# Editing a nanobody against a Bacilli thioredoxin domain-containing protein

The starting design is a nanobody (VHH) modelled against a thioredoxin domain-containing protein from Bacilli.

Starting design: QVQLQESGGGLVQAGESLRLSCAASGGFSSLNILGWFRQAPGKEREFVASISAEDGTSYAMDFVKGRFTISRDNSKNTLYLQMNSLKPEDTAVYYCAALTGAMVSRKAEAYDYWGQGTQVTVSS

Target: MKSIVVYGAKWCSYCKKLENWLVDNEHNYEFKDIDNEVNNQELNTYDAHGIPFIIIKDNDTKHTIEGFNPEQIKNVINS

Modelled complex:
């Protein structure tokens, strides 16, 4: 079973677009708002260049995706 | 190939206003985020503000919030930075930058295209 975590912000247009896409495609996810300092520090540990930043975990495997990239998300989920 | 050209910099007194412009030309149809950075002497380039090409949503850092407004004119492919209530600490070279990925970023290394910069000097 895959879990999806999205790091983003309420002011981020692509983060809103990603959340809408995940809802429309019936994917559950956890949203971590980087305006919360703990979440921002977690994001910094990944050396991400921007938001949304997506982590998809499947048991022992972790995939990371930068930005709004539905094709890459679909490829990870369907693998 | 995208080309960015800043203009509107100059010397002003504290409390005055300036409007910076950034004209975008070339094959820029995939630009998703446009932004302003600045670099004061002896300091690293710092993010100031950005605006989304898609829906016009903008973000500005707290140190300029309420004083600087980022905007764009799609018909002219031009990005603006309206700078009000200028302070001596706003003195810097201001850079226009563009990001092609579908993300928002405050990190310079995420931006794909850069202008040459325009000097803004605010005297007390």

Numbering is sequential along each chain, not by an antibody scheme. All structures and effects on binding are computational predictions, and none is measured.

In CDR1, Asn32 and Ile33 meet target Tyr14. In CDR2, Glu54 pairs with target Lys17, and Tyr59 rests on target Trp11. CDR3 makes backbone-to-backbone hydrogen bonds from Ala102 to target Phe68 and from Val104 to target Ile51, while its Ser105, Lys107 and Glu109 gather around target His49. This design is the first baseline.

## 1. E54D

Binder Glu54 lies against target Lys17 and forms a salt bridge with it. The E54D variant, set against the baseline, is predicted to be an equivalent binder. The shorter aspartate keeps the bridge but loses the packing, which seems to matter little. The baseline stays.

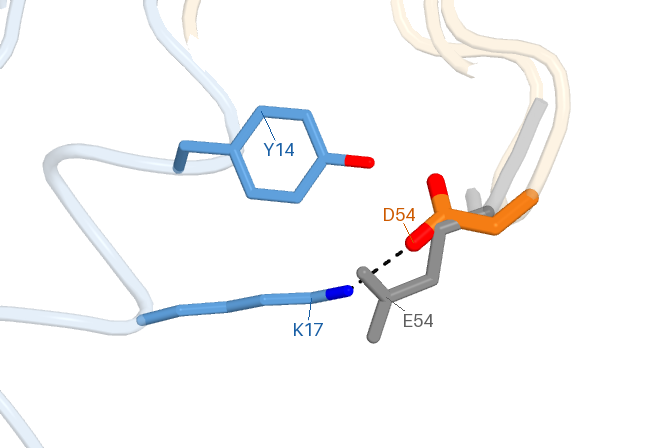
E54D, with the old side chain in gray, the new one in orange, and target Tyr14 and Lys17 in blue. Throughout, dashed lines are the polar contacts of just the one model drawn; the text counts only contacts that most of the models share.

## 2. E109G

Glu109 in CDR3 leans on target His49. E109G has a neutral influence on predicted binding and is not kept. Glycine only grazes the histidine, suggesting that the glutamate contact is dispensable.

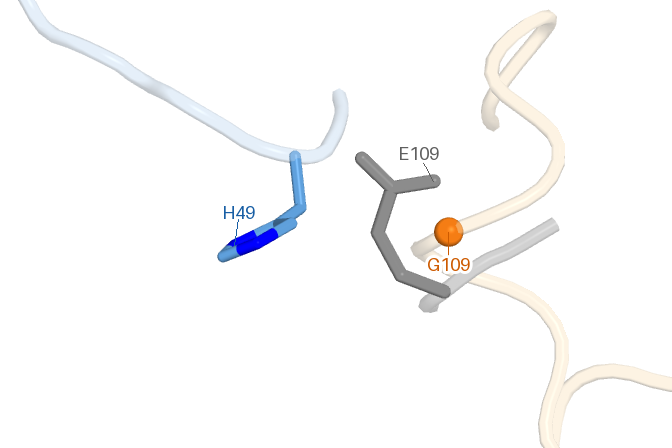
E109G beside target His49.

## 3. S52Y

Ser52 in CDR2 makes only faint contact with target Ser13. Predicted binding under S52Y is preserved, and the baseline stands.

Tyrosine hydrogen-bonds to the backbone of target Ser13 and lies against Ser13 and Tyr14. Meanwhile, binder Tyr59 loses target Trp11, and binder Met103 trades target Glu66 for Gly50. The gains and losses may cancel.

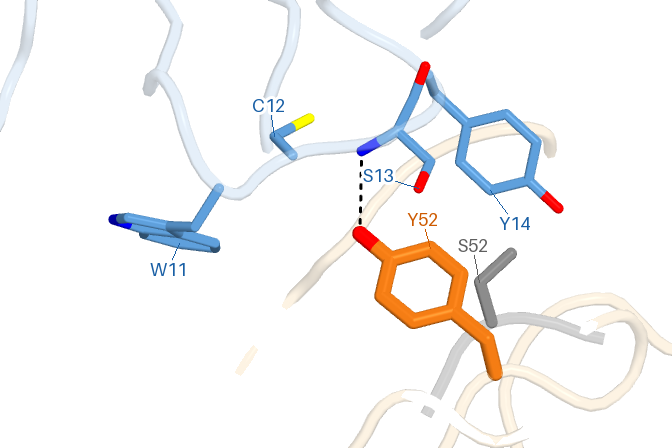
S52Y with target Trp11, Cys12, Ser13 and Tyr14.

## 4. Y59T

Tyr59 in CDR2 sits against target Trp11. The expectation is that Y59T leaves binding about unchanged, so it is not adopted. Threonine still reaches the tryptophan, so this contact appears not to need an aromatic ring.

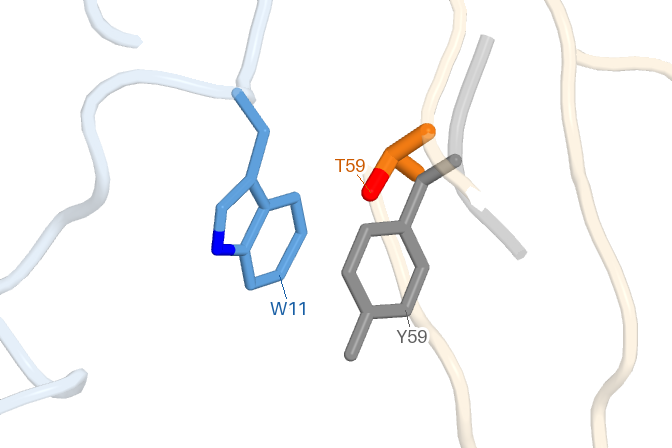
Y59T beside target Trp11.

## 5. I33E

Ile33 in CDR1 rests on target Tyr14. Compared with the baseline, I33E produces equivalent modelled binding. Glutamate finds no lasting partner, while binder Met103 gains contact with target Gly67. The lost packing seems tolerable in this background, and the baseline keeps Ile33.

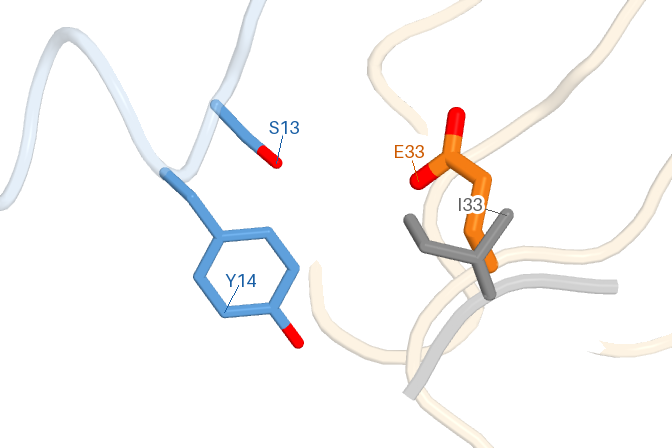
I33E with target Ser13 and Tyr14.

## 6. V104M

Val104 in CDR3 touches target Trp11 and Cys12, and its backbone bonds to that of target Ile51. Were the binder to take on V104M, the predicted result would be no real change in binding. Methionine loses the cysteine contact but retains the tryptophan contact and the backbone bond, which may be what matters here. Valine stays.

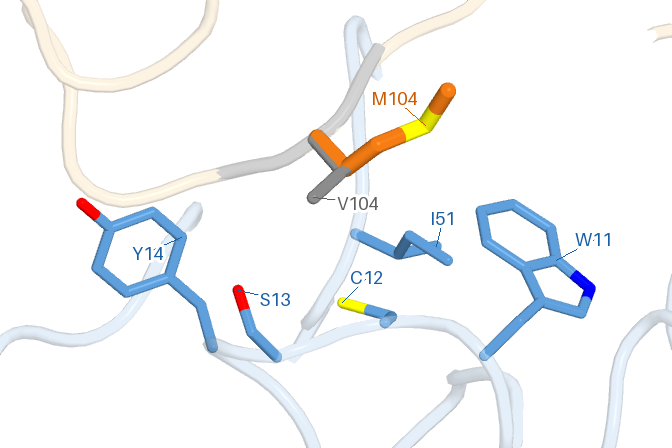
V104M with target Trp11, Cys12, Ser13, Tyr14 and Ile51.

## 7. E109T

Binder Glu109 still lies against target His49. The E109T variant is computed to bind about as well as the baseline and is set aside. Threonine, like glycine, scarcely reaches the histidine, again suggesting that this position contributes little.

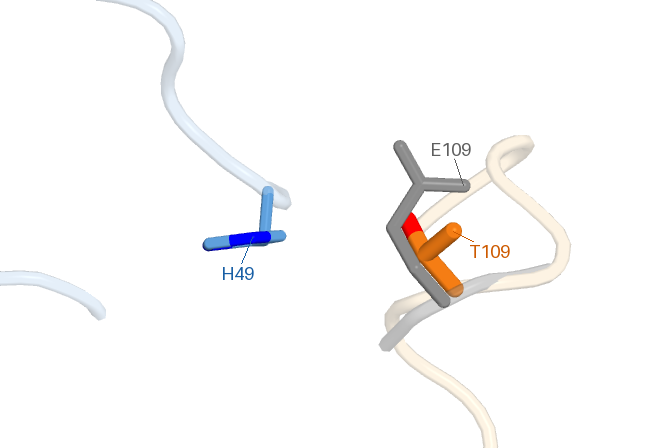
E109T beside target His49.

## 8. E54L

Binder Glu54 offers target Lys17 both packing and an opposite charge. E54L favors binding in the prediction and enters the baseline.

Leucine gives up the salt bridge but nestles against target Ser13, Tyr14 and Lys17. A nonpolar side chain probably gains more by covering the tyrosine ring and the lysine's carbon chain than an acid gains by pairing charges in competition with water.

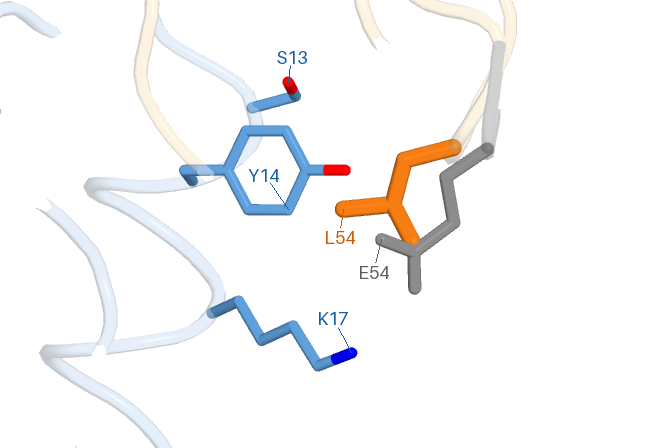
E54L with target Ser13, Tyr14 and Lys17.

## 9. K107Y

Lys107 in CDR3 hydrogen-bonds to the backbone of target Ala48 and lies along His49. Predicted binding under K107Y is impaired, so lysine stays. Tyrosine keeps the histidine contact but bonds to target Asn44 instead. That bond may be a poor substitute for the one the flexible lysine makes to the backbone.

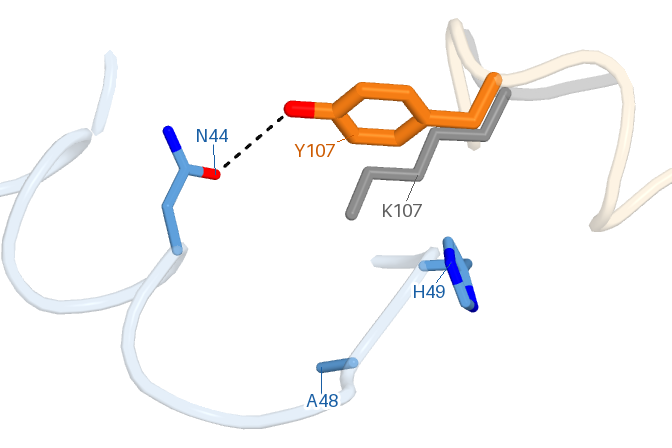
K107Y with target Asn44, Ala48 and His49.

## 10. N32T

Asn32 in CDR1 both touches and hydrogen-bonds to target Tyr14. N32T is expected to leave binding much the same and is not carried forward. Threonine retains only the packing, and binder Leu54 slips off target Lys17. Neither loss appears costly.

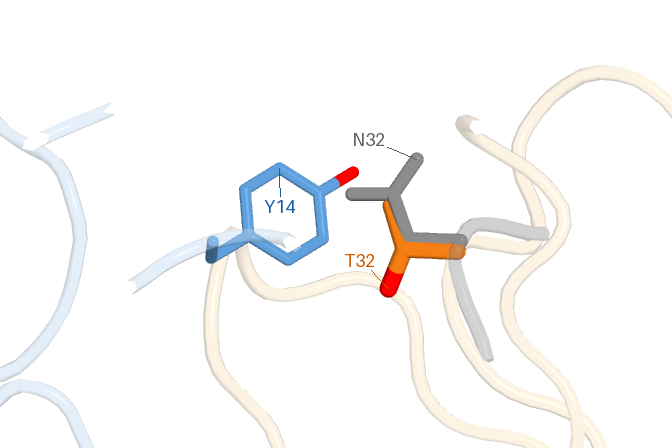
N32T beside target Tyr14.

## 11. A102E

Ala102 in CDR3 contacts target Tyr14 and Phe68, with a backbone bond to the latter. Compared with the baseline, A102E produces tighter predicted binding and joins E54L. Glutamate preserves those contacts and adds a salt bridge to target Lys17. The likely benefit is a new charge partner for the lysine, obtained without giving up binder Leu54.

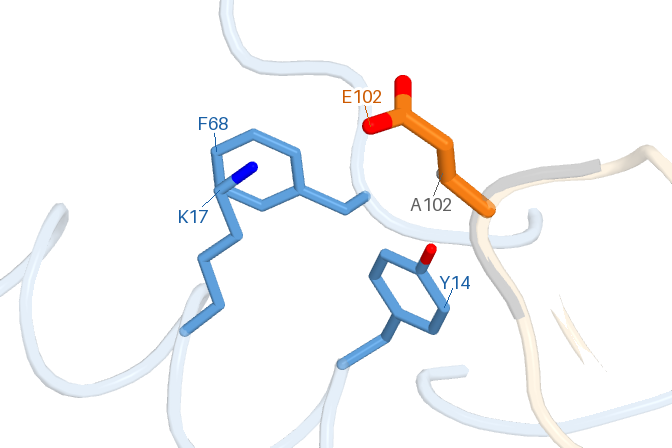
A102E with target Tyr14, Lys17 and Phe68.

## 12. G101Q

Gly101 in CDR3 just brushes target Tyr14. Were the binder to take on G101Q, the expected result would be weaker binding, so glycine remains.

Glutamine makes no stable target contact. Binder Asp55 loses the packing on target Ser13 and salt bridge to Lys16 that it has in the baseline, and binder Met103 shifts from target Glu66 to Gly50. Glycine may permit a loop shape that a larger residue disturbs.

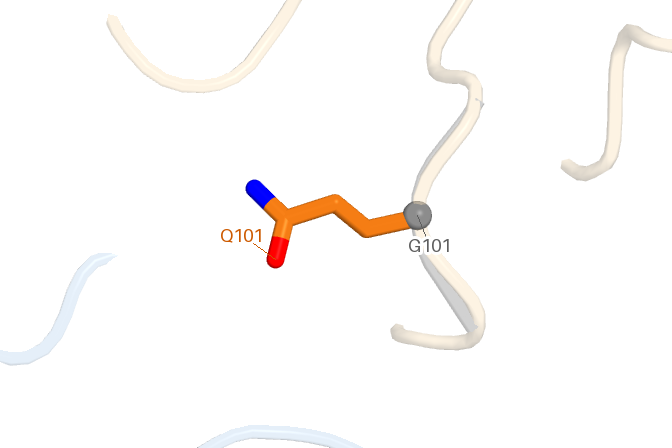
G101Q, with no target residue near enough to be drawn.

## 13. L54D

Binder Leu54 covers target Ser13, Tyr14 and Lys17. The L54D variant is predicted to be a far weaker binder than the baseline and is dropped.

Aspartate bridges to target Lys17 but loses the packing. Binder Glu102 loses its own bridge to that lysine, and binder Asp55 loses target Ser13 and Lys16. Aspartate matched glutamate earlier, so the cost probably reflects removing leucine, perhaps compounded by repulsion among nearby acids.

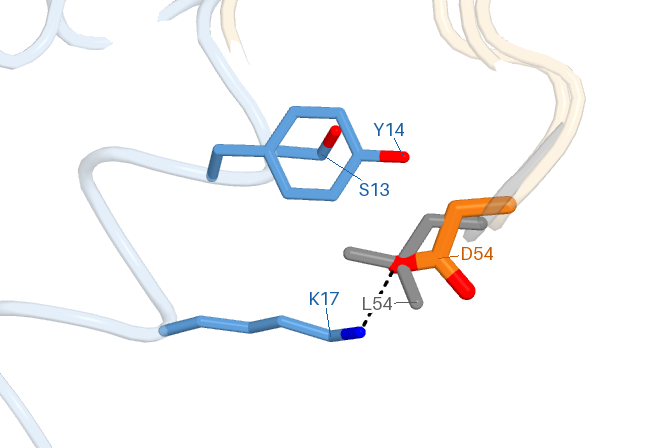
L54D with target Ser13, Tyr14 and Lys17.

## 14. D55L

Asp55 in CDR2 touches target Ser13 and forms a salt bridge with Lys16. D55L strongly disfavors modelled binding and is not kept.

The new leucine reaches target Ser13 and Tyr14, but binder Leu54 loses both. The salt bridge also goes, as does a hydrogen bond from binder Ser52 to target Ser13. The adjacent leucines may compete for one patch.

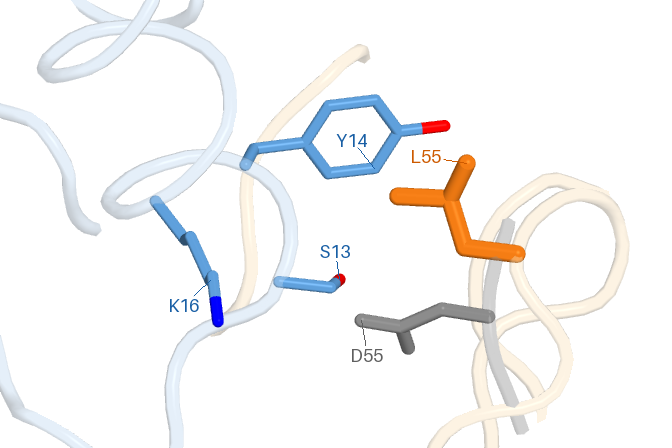
D55L with target Ser13, Tyr14 and Lys16.

## 15. M103Y

Met103 in CDR3 lies against target Glu66 and Gly67. Predicted binding under M103Y is improved, and the baseline becomes E54L/A102E/M103Y.

Tyrosine settles on target His49 instead, and binder Lys107 loses its packing there. Binder Glu102 also loses its bridge to target Lys17. Favorable contact between the two rings plausibly outweighs these losses.

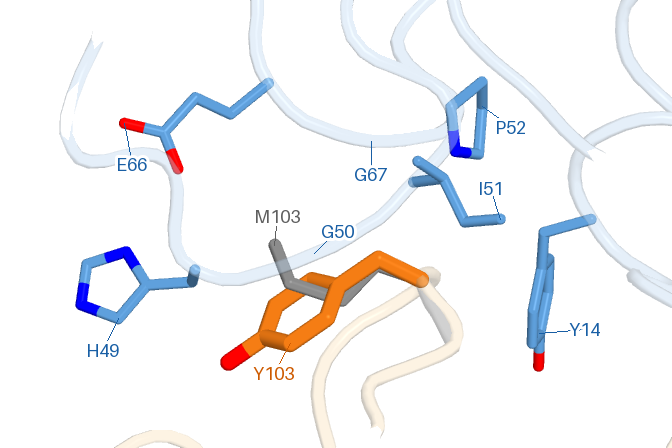
M103Y with nearby target residues, including His49, Glu66 and Gly67.

## 16. I33Q

Binder Ile33 still rests on target Tyr14. The prediction is that I33Q greatly weakens binding, so isoleucine stays.

Glutamine holds no steady contact, and binder Asp55 loses its packing on target Ser13. I33E also gave up the tyrosine contact, yet was neutral in the starting design. The present baseline may depend more on isoleucine, but the contacts do not settle why.

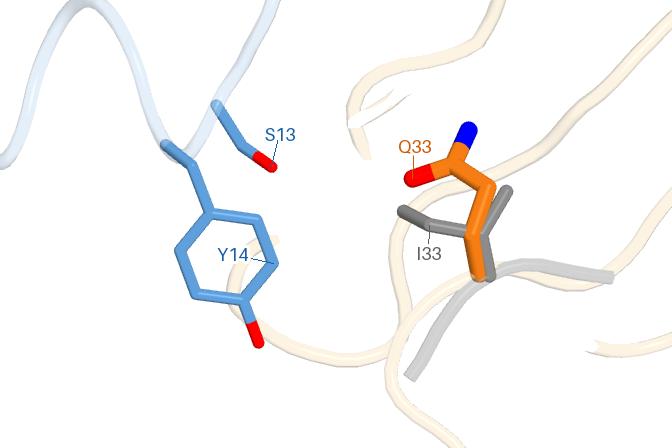
I33Q with target Ser13 and Tyr14.

## 17. S52D

In this baseline, binder Ser52 hydrogen-bonds to target Ser13. S52D produces looser computed binding and is left out.

Aspartate still bonds to that serine, and both it and binder Thr57 gain packing there, while binder Tyr103 gains target Gly50. However, binder Leu54 loses target Ser13, Tyr14 and Lys17. Since tyrosine was tolerated here before E54L, disturbing the leucine is a likelier cause than size alone.

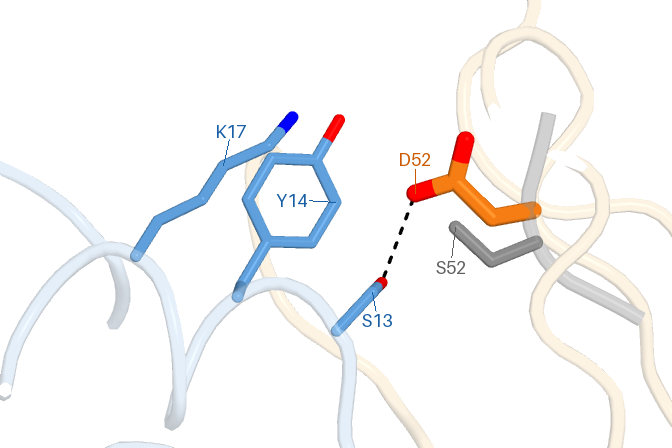
S52D with target Ser13, Tyr14 and Lys17.

## 18. T57H

Thr57 in CDR2 sits against target Trp11. Were the binder to take on T57H, the predicted result would be a large loss of binding, so threonine is retained. Histidine leaves the tryptophan to hydrogen-bond with target Lys16, and binder Asp55 comes away from target Ser13. The new bond apparently cannot repay the lost packing.

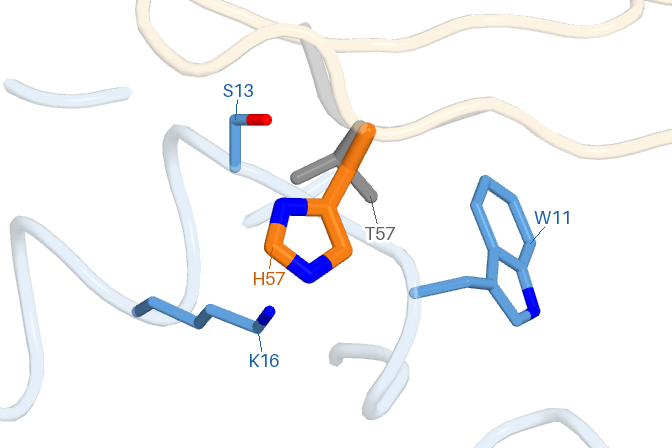
T57H with target Trp11, Ser13 and Lys16.

## The final design

The best design is E54L/A102E/M103Y. It is predicted to bind far better than the start, and its interface is modelled with confidence.

Final design: QVQLQESGGGLVQAGESLRLSCAASGGFSSLNILGWFRQAPGKEREFVASISALDGTSYAMDFVKGRFTISRDNSKNTLYLQMNSLKPEDTAVYYCAALTGEYVSRKAEAYDYWGQGTQVTVSS

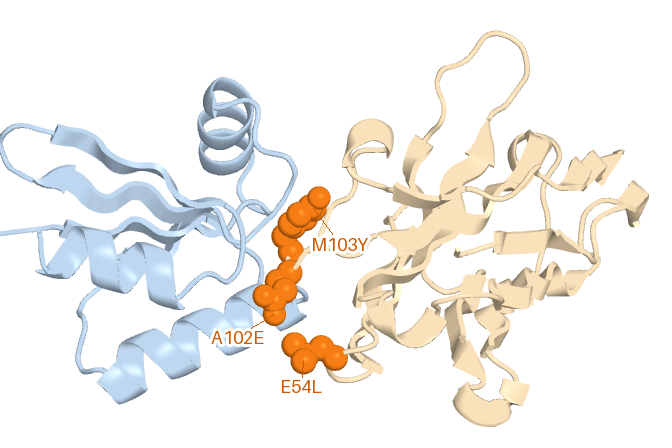
The whole final complex, with the target in pale blue, the binder in pale orange and the side chains of E54L/A102E/M103Y as orange spheres.

## What this target wants

Around target Ser13, Tyr14 and Lys17, the predictions favor nonpolar cover from binder Leu54 and, in the final background, Ile33. Beside the leucine, they favor keeping compact polar residues: Ser52 and Asp55 at target Ser13, and Thr57 at target Trp11.

In CDR3, the favored design keeps backbone bonds from positions 102 and 104 to target Phe68 and Ile51. The predictions prefer glutamate at 102, although its salt bridge is absent from the final model. They also favor glycine at 101, an aromatic tyrosine at 103 against target His49, and lysine at 107 bonding to the backbone of target Ala48. Binder positions 32, 59, 104 and 109 tolerate the edits tried.

In the improved designs, the predictions argue against aspartate at binder position 52 or 54, glutamine at 33 or 101, leucine at 55, histidine at 57 and tyrosine at 107. A new hydrogen bond or salt bridge needs to be weighed against the contacts it displaces.